The target here is a YCII-related domain-containing protein from Acinetobacter.

Target sequence: MYIIQLQYQKPLEEVDVYLRDHVKWLKQQFECGHFIAAGRKDPVTGGVLFAKNMPLAELEEILKLDPFQAVAQYDITKLDVGLTHADFENLKGI

Starting nanobody, with residues numbered sequentially along the chain as shown: EVQLVESGGGLVQAGGSLGLSCSASGLTALLFSMGWYRQAPGKQREFVARIKWTGSTKYADTVKGRFTISRDNAKNTVYLQMNSLKPEDTAVYYCSSALSEDDEYWGQGTLVTVSS

Here is the predicted structure of the unmutated complex.
């Protein structure tokens, strides 16, 4: 899976301008099965996206469509889940 | 879809305090503006307070200085602390969540009764 960290580069009120379109894009990615989870950082300095395994170039094209490109920087980490709690075995191989 | 669940309503004496909570779930609830409306018997629903994910707040003039809205980002829960309650505050209190006018969600409401 991929972990995508968003770091806001603008004040929250400027990020808020893009929020509606960002949420619309995010819903589309969940509906088509590209994303596993999404969350807001605490403190609110950005967000984190969890994407299923795919070619990196495909993920990069998906992220280019995110309206938050105007207000955030993206850090992509490839995670191979090798060890889980028994209740979370479904995280392996995705 | 967003689901909203209110709790904390009840009977309280005038001058007393009461805390309401609203838990939100669903894909986009984290990013929405959340707030409270109220409806007294025979009256139209009126705005009480809202908080944006940015931390920005707004209050109706009738509750300023007495009510405080807050948000727990980790729990995606919004709180309404109601102090110095008056009989006029008696209403069903509804939690709301909105991204836009077209994306409004409502809880089922919790009754607050303020006795004189």
């Amino acid at each position: 899976m991929y972990i995508i960290q968003l770091q806001y580069q603008k004040p929250l009120e400027e990020v808020d301008v893009y929020l509606r379109d960002h949420v619309k894009w995010l819903k589309q990615q969940f509906e088509c099965g590209h994303f596993i989870a999404a969350g807001r950082k605490d403190p609110v300095t950005g967000g984190v996206l969890f994407a299923k395994n795919m070619p990196l170039a495909e993920l990069e094209e998906i992220l280019k469509l995110d309206p938050f490109q105007a207000v955030a920087q993206y850090d992509i980490t490839k995670l191979d889940v090798g060890l889980t709690h028994a209740d979370f075995e479904n995280l392996k191989g995705i | 879809e967003v689901q909203l669940v209110e709790s904390g309503g009840g009977l309280v004496q005038a001058g007393g305090s009461l805390g309401l909570s609203c838990s939100a779930s669903g894909l986009t609830a984290l990013l929405f503006s959340m707030g409270w409306y109220r409806q007294a018997p025979g009256k139209q629903r009126e705005f009480v307070a809202r908080i944006k994910w940015t931390g920005s707040t707004k209050y109706a003039d009738t509750v300023k200085g007495r009510f405080t809205i807050s948000r727990d980002n980790a729990k995606n829960t919004v709180y309404l602390q109601m102090n110095s309650l008056k009989p006029e505050d008696t209403a069903v209190y509804y939690c709301s969540s909105a991204l836009s006018e077209d994306d409004e969600y409502w809880g089922q409401g919790t009754l607050v009764t303020v006795s004189s």

Every structure described below is a model, and whether a swap helped, hurt or made no difference to binding was likewise judged by computation, not measured at the bench.

The first candidate carried Leu31Arg/Lys52Ser. In the starting design, which was the current lead at this point, Leu31 in CDR1 packed against Leu19 and Val23 on a helical part of the target, while Lys52 in CDR2 formed a salt bridge with the target's Asp16. Leu31Arg/Lys52Ser: a far worse binder, by prediction. Neither new side chain could be placed with confidence. The pair put a charge where a greasy side chain had been and removed the positive partner of Asp16, so either loss may have contributed, and this candidate can't separate them. The lead stayed as it was.

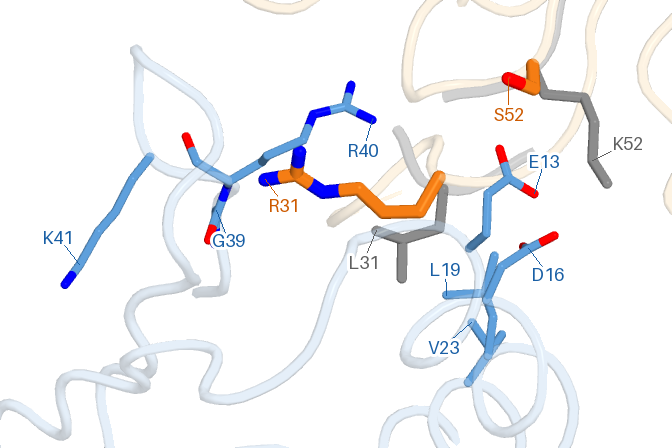
Close-up of Leu31Arg/Lys52Ser laid onto the earlier design's pose, with the old side chains in gray, the new ones in orange and target residues, including Asp16, Leu19, Val23 and Arg40, in blue. These views use one predicted model apiece and draw its polar contacts as dashes; the description keeps to bonds found in a majority of the models.

The second candidate tested Lys52Glu alone. In the current lead, that CDR2 lysine still paired with the target's Asp16. From what the model says, Lys52Glu likely diminishes binding. The glutamate had no confidently modelled position. A plausible reason is charge: the swap turned an attraction to Asp16 into a repulsion, with the target's Glu13 adding more negative charge close by. The lead was kept unchanged.

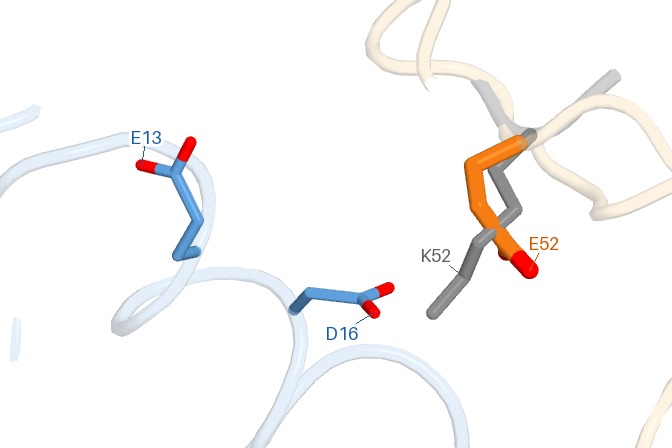
Close-up of Lys52Glu, with the target's Glu13 and Asp16 drawn.

Next came Thr54Trp, also in CDR2. Thr54 sat against the target's Leu12, Glu13 and Asp16, and hydrogen-bonded to Glu13. Here Thr54Trp is examined, and binding to the target is predicted to be enhanced by it. Trp54 covered the same three residues, though without the hydrogen bond to Glu13. Elsewhere, the binder's Phe32 gained packing on the target's Arg20, while the backbone hydrogen bond from Leu30 to Arg40 disappeared. The likely gain is the much larger aromatic surface, which seems to have outweighed a lost polar contact. This candidate became the current lead.

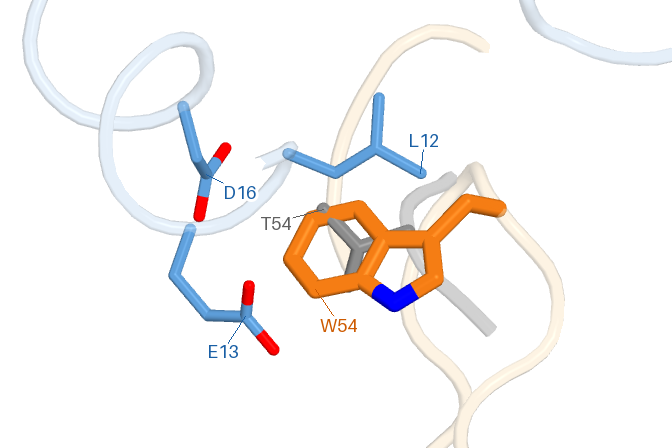
Close-up of Thr54Trp, with the target's Leu12, Glu13 and Asp16 drawn.

The following candidate combined Phe32Asn/Asp103Glu. In the new lead, Phe32 in CDR1 packed on the target's Leu19, Arg20 and Val23, and Asp103 in CDR3 made a salt bridge with Arg20. The Phe32Asn/Asp103Glu variant was one to drop: it was predicted to bind the target worse. Glu103 kept the salt bridge, but Asn32 retained only a marginal contact with Leu19. A small polar side chain replacing a broad aromatic one is the likelier source of the loss, although the two swaps were made together. The lead did not change.

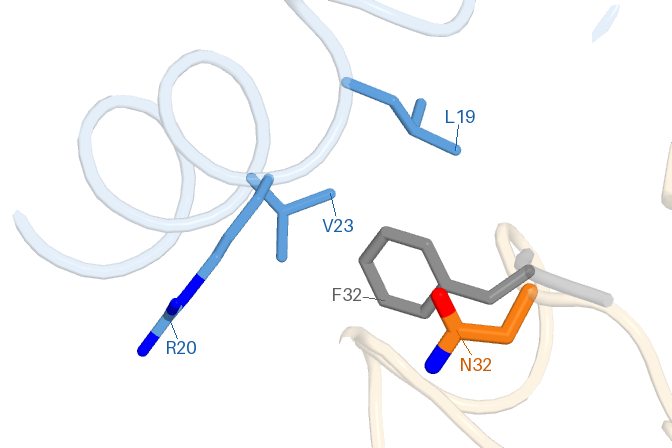
Close-up of Phe32Asn, with the target's Leu19, Arg20 and Val23 drawn.

Leu31Tyr/Trp53Tyr was another double. Leu31 now packed on the target's Val23 and gave a backbone hydrogen bond to Arg40. Trp53 in CDR2 packed across Tyr8, Leu12, Val15, Asp16, Leu19, Arg40 and Val44, and also hydrogen-bonded to Asp16. Leu31Tyr/Trp53Tyr: a far worse binder, again by prediction. Neither tyrosine settled into a confident position. Tyrosine is aromatic but smaller than tryptophan, so it may not fill the same space; at position 31 it is bulkier and more polar than leucine. Which swap did more harm remains open. The lead held.

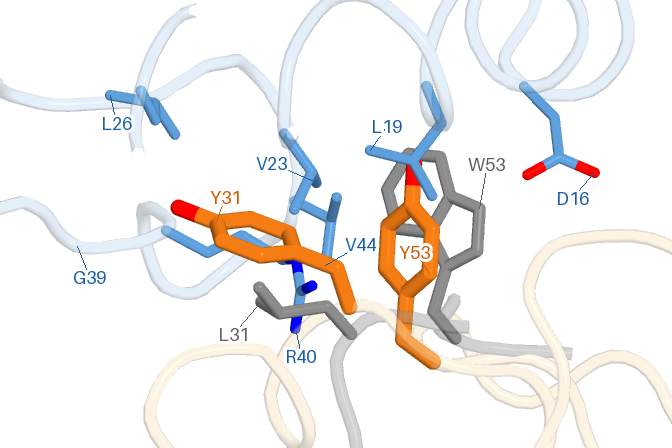
Close-up of Trp53Tyr/Leu31Tyr, with target residues including Asp16, Leu19, Val23, Arg40 and Val44 drawn.

Leu31Asn then tested position 31 by itself, starting from the same leucine contacts with the target's Val23 and Arg40. From what the model says, Leu31Asn likely diminishes binding. Asn31 only grazed Val23, and the backbone hydrogen bond to Arg40 was no longer seen. Asparagine is polar and a poor match for a greasy neighbor like valine, which probably explains at least part of the drop. The lead carried on unaltered.

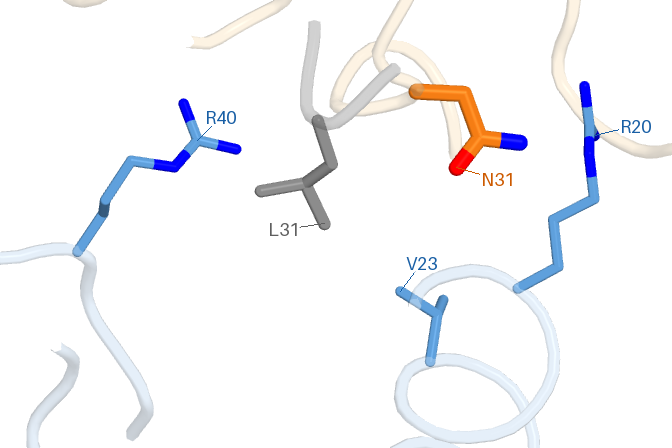
Close-up of Leu31Asn, with the target's Arg20, Val23 and Arg40 drawn.

Phe32Leu returned to the CDR1 phenylalanine, which in the current lead still packed on the target's Leu19, Arg20 and Val23. Here Phe32Leu is examined, and binding to the target is predicted to be diminished by it. Leu32 kept just a slight touch on Leu19. This swap stayed hydrophobic, so greasiness alone doesn't seem to have been enough; the smaller, non-aromatic side chain probably covered too little of the target. The lead remained in place.

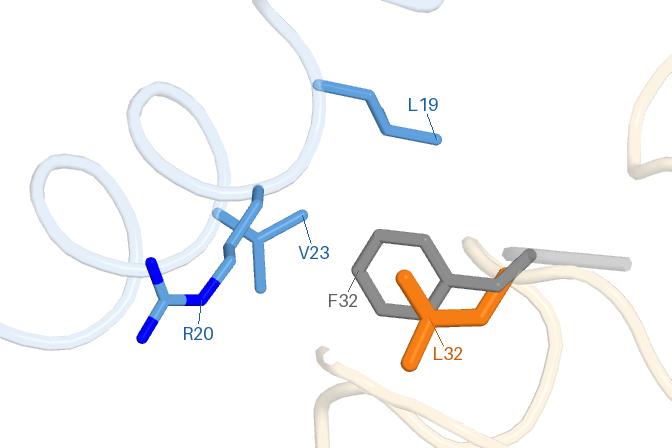
Close-up of Phe32Leu, with the target's Leu19, Arg20 and Val23 drawn.

Ala29Phe/Ser100Gly paired a CDR1 swap with one in CDR3. Ala29 had no steady contact with the target, and Ser100 touched Arg20 only lightly. The Ala29Phe/Ser100Gly variant was a keeper, predicted to bind the target better. The modelled pose shifted. Phe29 still made no steady target contact, and Gly100 lay lightly against Asp16 and Leu19. Leu30 regained its backbone hydrogen bond to Arg40, Trp54 reached Val44, and Leu99 packed on Leu19. In exchange, Leu31 lost its bond to Arg40 and Phe32 lost its packing on Leu19 and Arg20. Glycine's small size and flexibility may have helped CDR3 resettle, but the credit can't be divided between the swaps here. This candidate became the current lead.

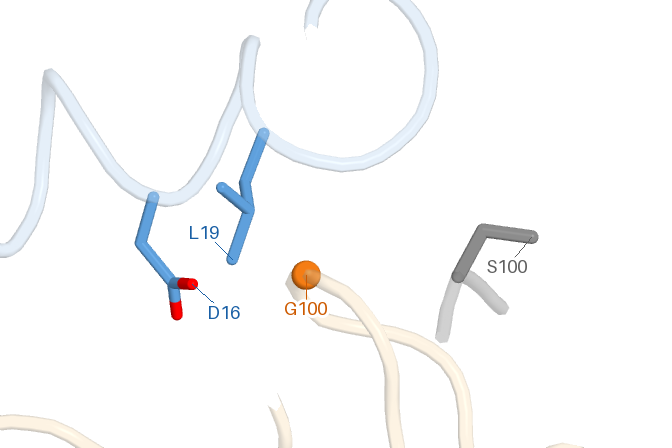
Close-up of Ser100Gly, with the old binder laid onto the new pose and the target's Asp16 and Leu19 drawn.

Asp103Glu was then tried alone. After the shift in pose, Asp103 in CDR3 no longer had a steady contact with the target. Asp103Glu: no real change in binding, according to the prediction. Glu103 had no steady contact either. The swap preserved the negative charge and added only a little length, at a place where the target was out of reach, so a neutral result makes sense. The lead was not replaced.

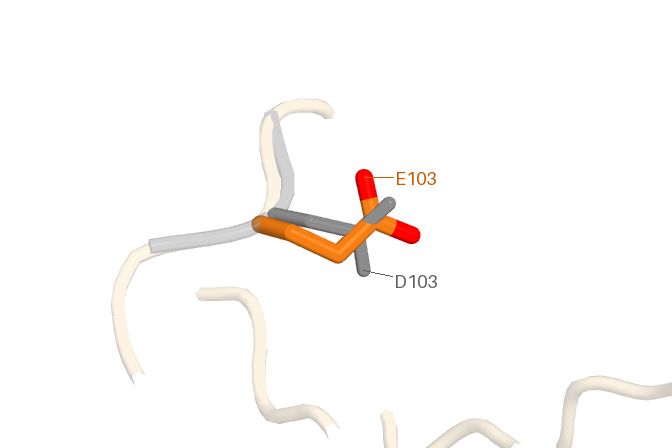
Close-up of Asp103Glu, where no target residue is close enough to be drawn.

Trp53Asn went back to CDR2. In the current lead, Trp53 packed on the target's Tyr8, Val15, Asp16, Leu19, Arg40 and Val44, with a hydrogen bond to Asp16. From what the model says, Trp53Asn likely diminishes binding. Asn53 was left with a backbone hydrogen bond to Arg40, and neighboring Trp54 lost its packing on Val44. A small polar side chain can't replace that much aromatic surface, which is probably the main cost. The lead stayed put.

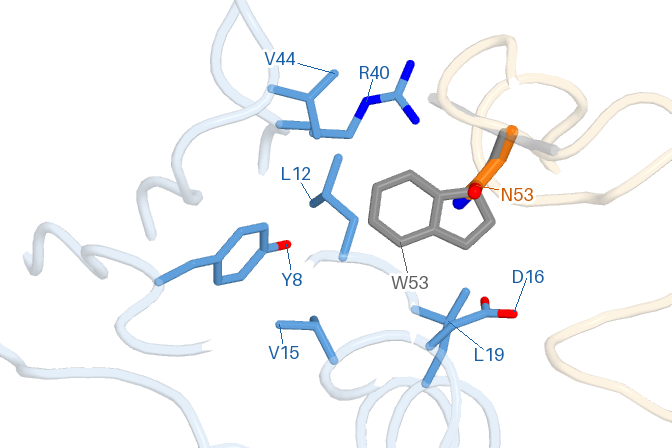
Close-up of Trp53Asn, with the target's Tyr8, Leu12, Val15, Asp16, Leu19, Arg40 and Val44 drawn.

Leu99Ile was a subtle swap in CDR3. Leu99 packed on the target's Leu19, Arg20 and Val23, and its backbone hydrogen-bonded to Arg20. Here Leu99Ile is examined, and binding to the target is predicted to be greatly diminished by it. Ile99 kept the backbone bond and the packing on Leu19 and Arg20, losing only Val23. The two side chains are equally greasy but branch differently, so shape may matter here. Still, the contacts alone don't account for so large a drop. The lead survived.

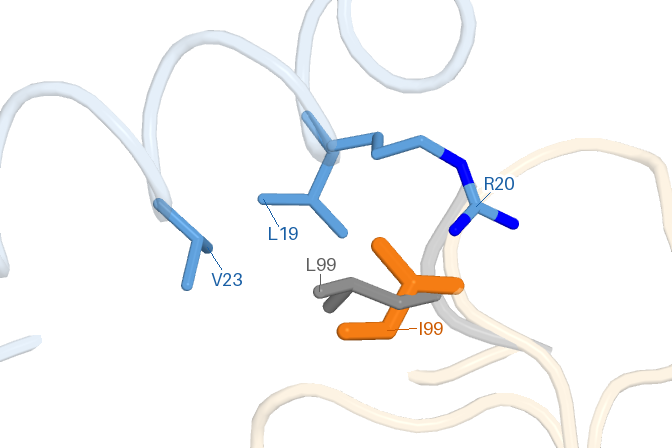
Close-up of Leu99Ile, with the target's Leu19, Arg20 and Val23 drawn.

Trp53Gln tried a longer polar side chain in place of the same CDR2 tryptophan, with its broad packing and its hydrogen bond to the target's Asp16. The Trp53Gln variant was one to drop, predicted to bind the target far worse. Gln53 had no confident placement. Glutamine can hydrogen-bond, but it lacks the aromatic surface that tryptophan spread over this patch, and that is the likely problem. The lead was retained.

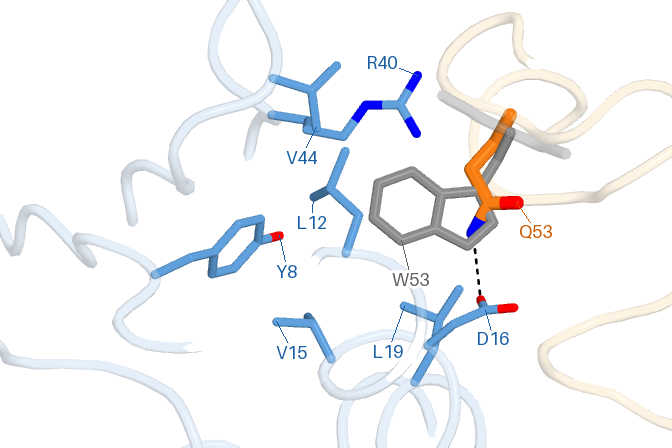
Close-up of Trp53Gln, with the target's Tyr8, Leu12, Val15, Asp16, Leu19, Arg40 and Val44 drawn.

Trp54Thr put the original CDR2 residue back into the current lead, where Trp54 packed on the target's Leu12, Glu13, Asp16 and Val44. Trp54Thr: a far worse binder, as predicted. The threonine could not be placed confidently. Its side chain is far smaller, so it presumably gave up most of that coverage. The lead kept its tryptophan.

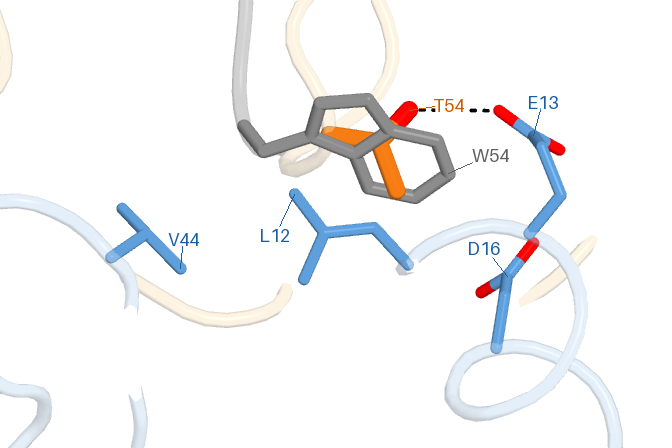
Close-up of Trp54Thr, with the target's Leu12, Glu13, Asp16 and Val44 drawn.

Glu104Gln concerned a CDR3 glutamate that formed a salt bridge with the target's Arg20. From what the model says, Glu104Gln likely diminishes binding. Gln104 barely met Arg20. Leu31 gained packing on Val23, and the binder's Asp102 picked up a salt bridge with Arg20, yet neither appears to have made up the difference. Glutamine is close in size but neutral, so the lost charge pairing is the natural suspect. The lead was unchanged.

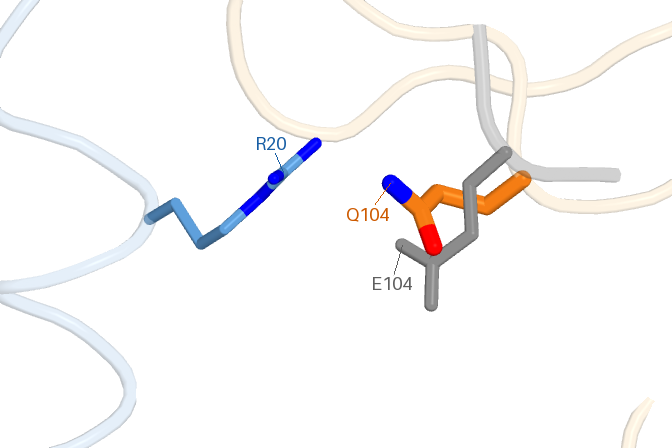
Close-up of Glu104Gln, with the target's Arg20 drawn.

Gly100Ser restored the earlier CDR3 serine in the current lead, where Gly100 lightly touched the target's Asp16 and Leu19. Here Gly100Ser is examined, and binding to the target is predicted to be greatly diminished by it. Ser100 brushed Arg20 instead, Leu31 gained packing on Val23, and the Glu104 salt bridge with Arg20 was lost. Even a small added side chain may have disturbed how CDR3 sat. With Phe29 present in both designs, this isolates a predicted benefit of glycine at position 100. The lead kept Gly100.

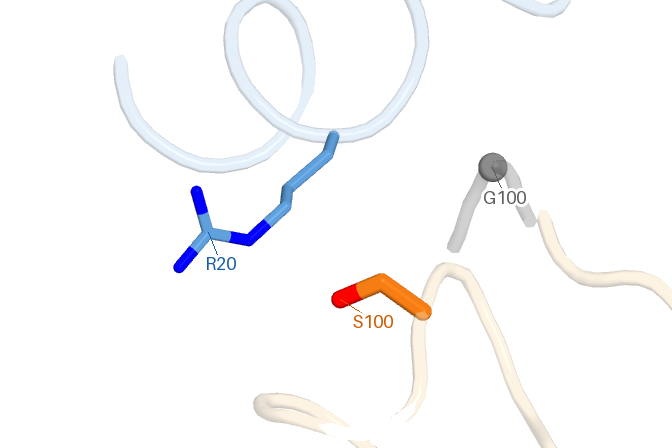
Close-up of Gly100Ser, with the old binder laid onto the new pose and the target's Arg20 drawn.

Glu101Val changed another CDR3 residue, a glutamate packed on the target's Val17. The Glu101Val variant was a keeper, predicted to bind the target better. Val101 packed on both Asp16 and Val17. A greasy side chain suits Val17, and the swap also removed a negative charge near the acidic Asp16, so both effects may have helped. This candidate was carried forward as the lead.

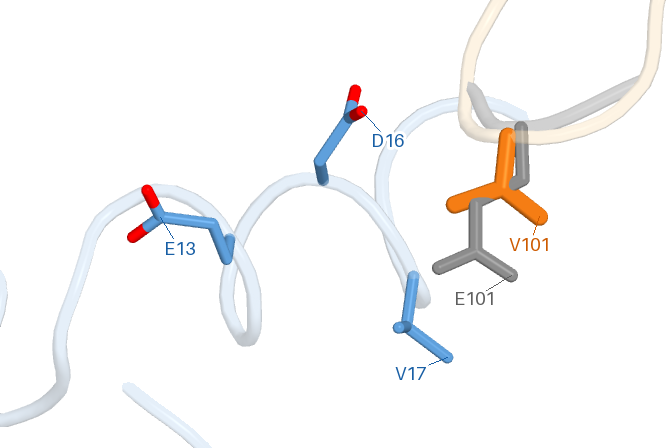
Close-up of Glu101Val, with the target's Glu13, Asp16 and Val17 drawn.

That lead is the overall best, combining Ala29Phe, Thr54Trp, Ser100Gly and Glu101Val. It is predicted to bind far better than the starting design, with moderate confidence in the modelled interface.

Final nanobody: EVQLVESGGGLVQAGGSLGLSCSASGLTFLLFSMGWYRQAPGKQREFVARIKWWGSTKYADTVKGRFTISRDNAKNTVYLQMNSLKPEDTAVYYCSSALGVDDEYWGQGTLVTVSS

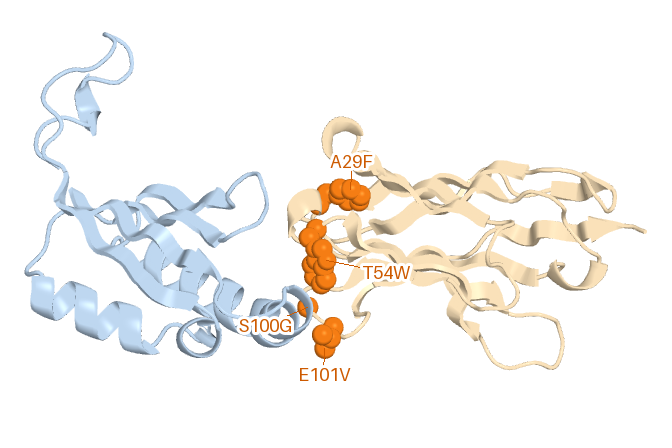
The whole final complex, with the target in pale blue, the binder in pale orange and the side chains that differ from the start shown as orange spheres.

So what does this target want from a binder? The predictions favor two neighboring tryptophans in CDR2. Trp53 spans Leu12, Val15, Asp16, Leu19, Arg40 and Val44, and both polar replacements were predicted to hurt; tyrosine was tried only alongside another swap. Trp54 covers Leu12, Glu13, Asp16 and Val44, and threonine looked worse there in both contexts. Beside them, position 52 wants a positive charge for Asp16, and glutamate should be avoided.

In CDR3, keep leucine at 99, glycine at 100, a small greasy residue such as valine at 101 and a negative charge at 104 to pair with Arg20. Position 103 tolerated aspartate or glutamate in the later pose.

In CDR1, the predictions favor leucine over asparagine at 31, while arginine and tyrosine there were tested only in doubles. Phenylalanine was favored over leucine at 32. Both lessons come from before the pose shifted, and neither side chain is a main contact in the final model, so hold them more loosely. Phe29 arrived with Gly100 and touches nothing steadily, so its own value is unknown.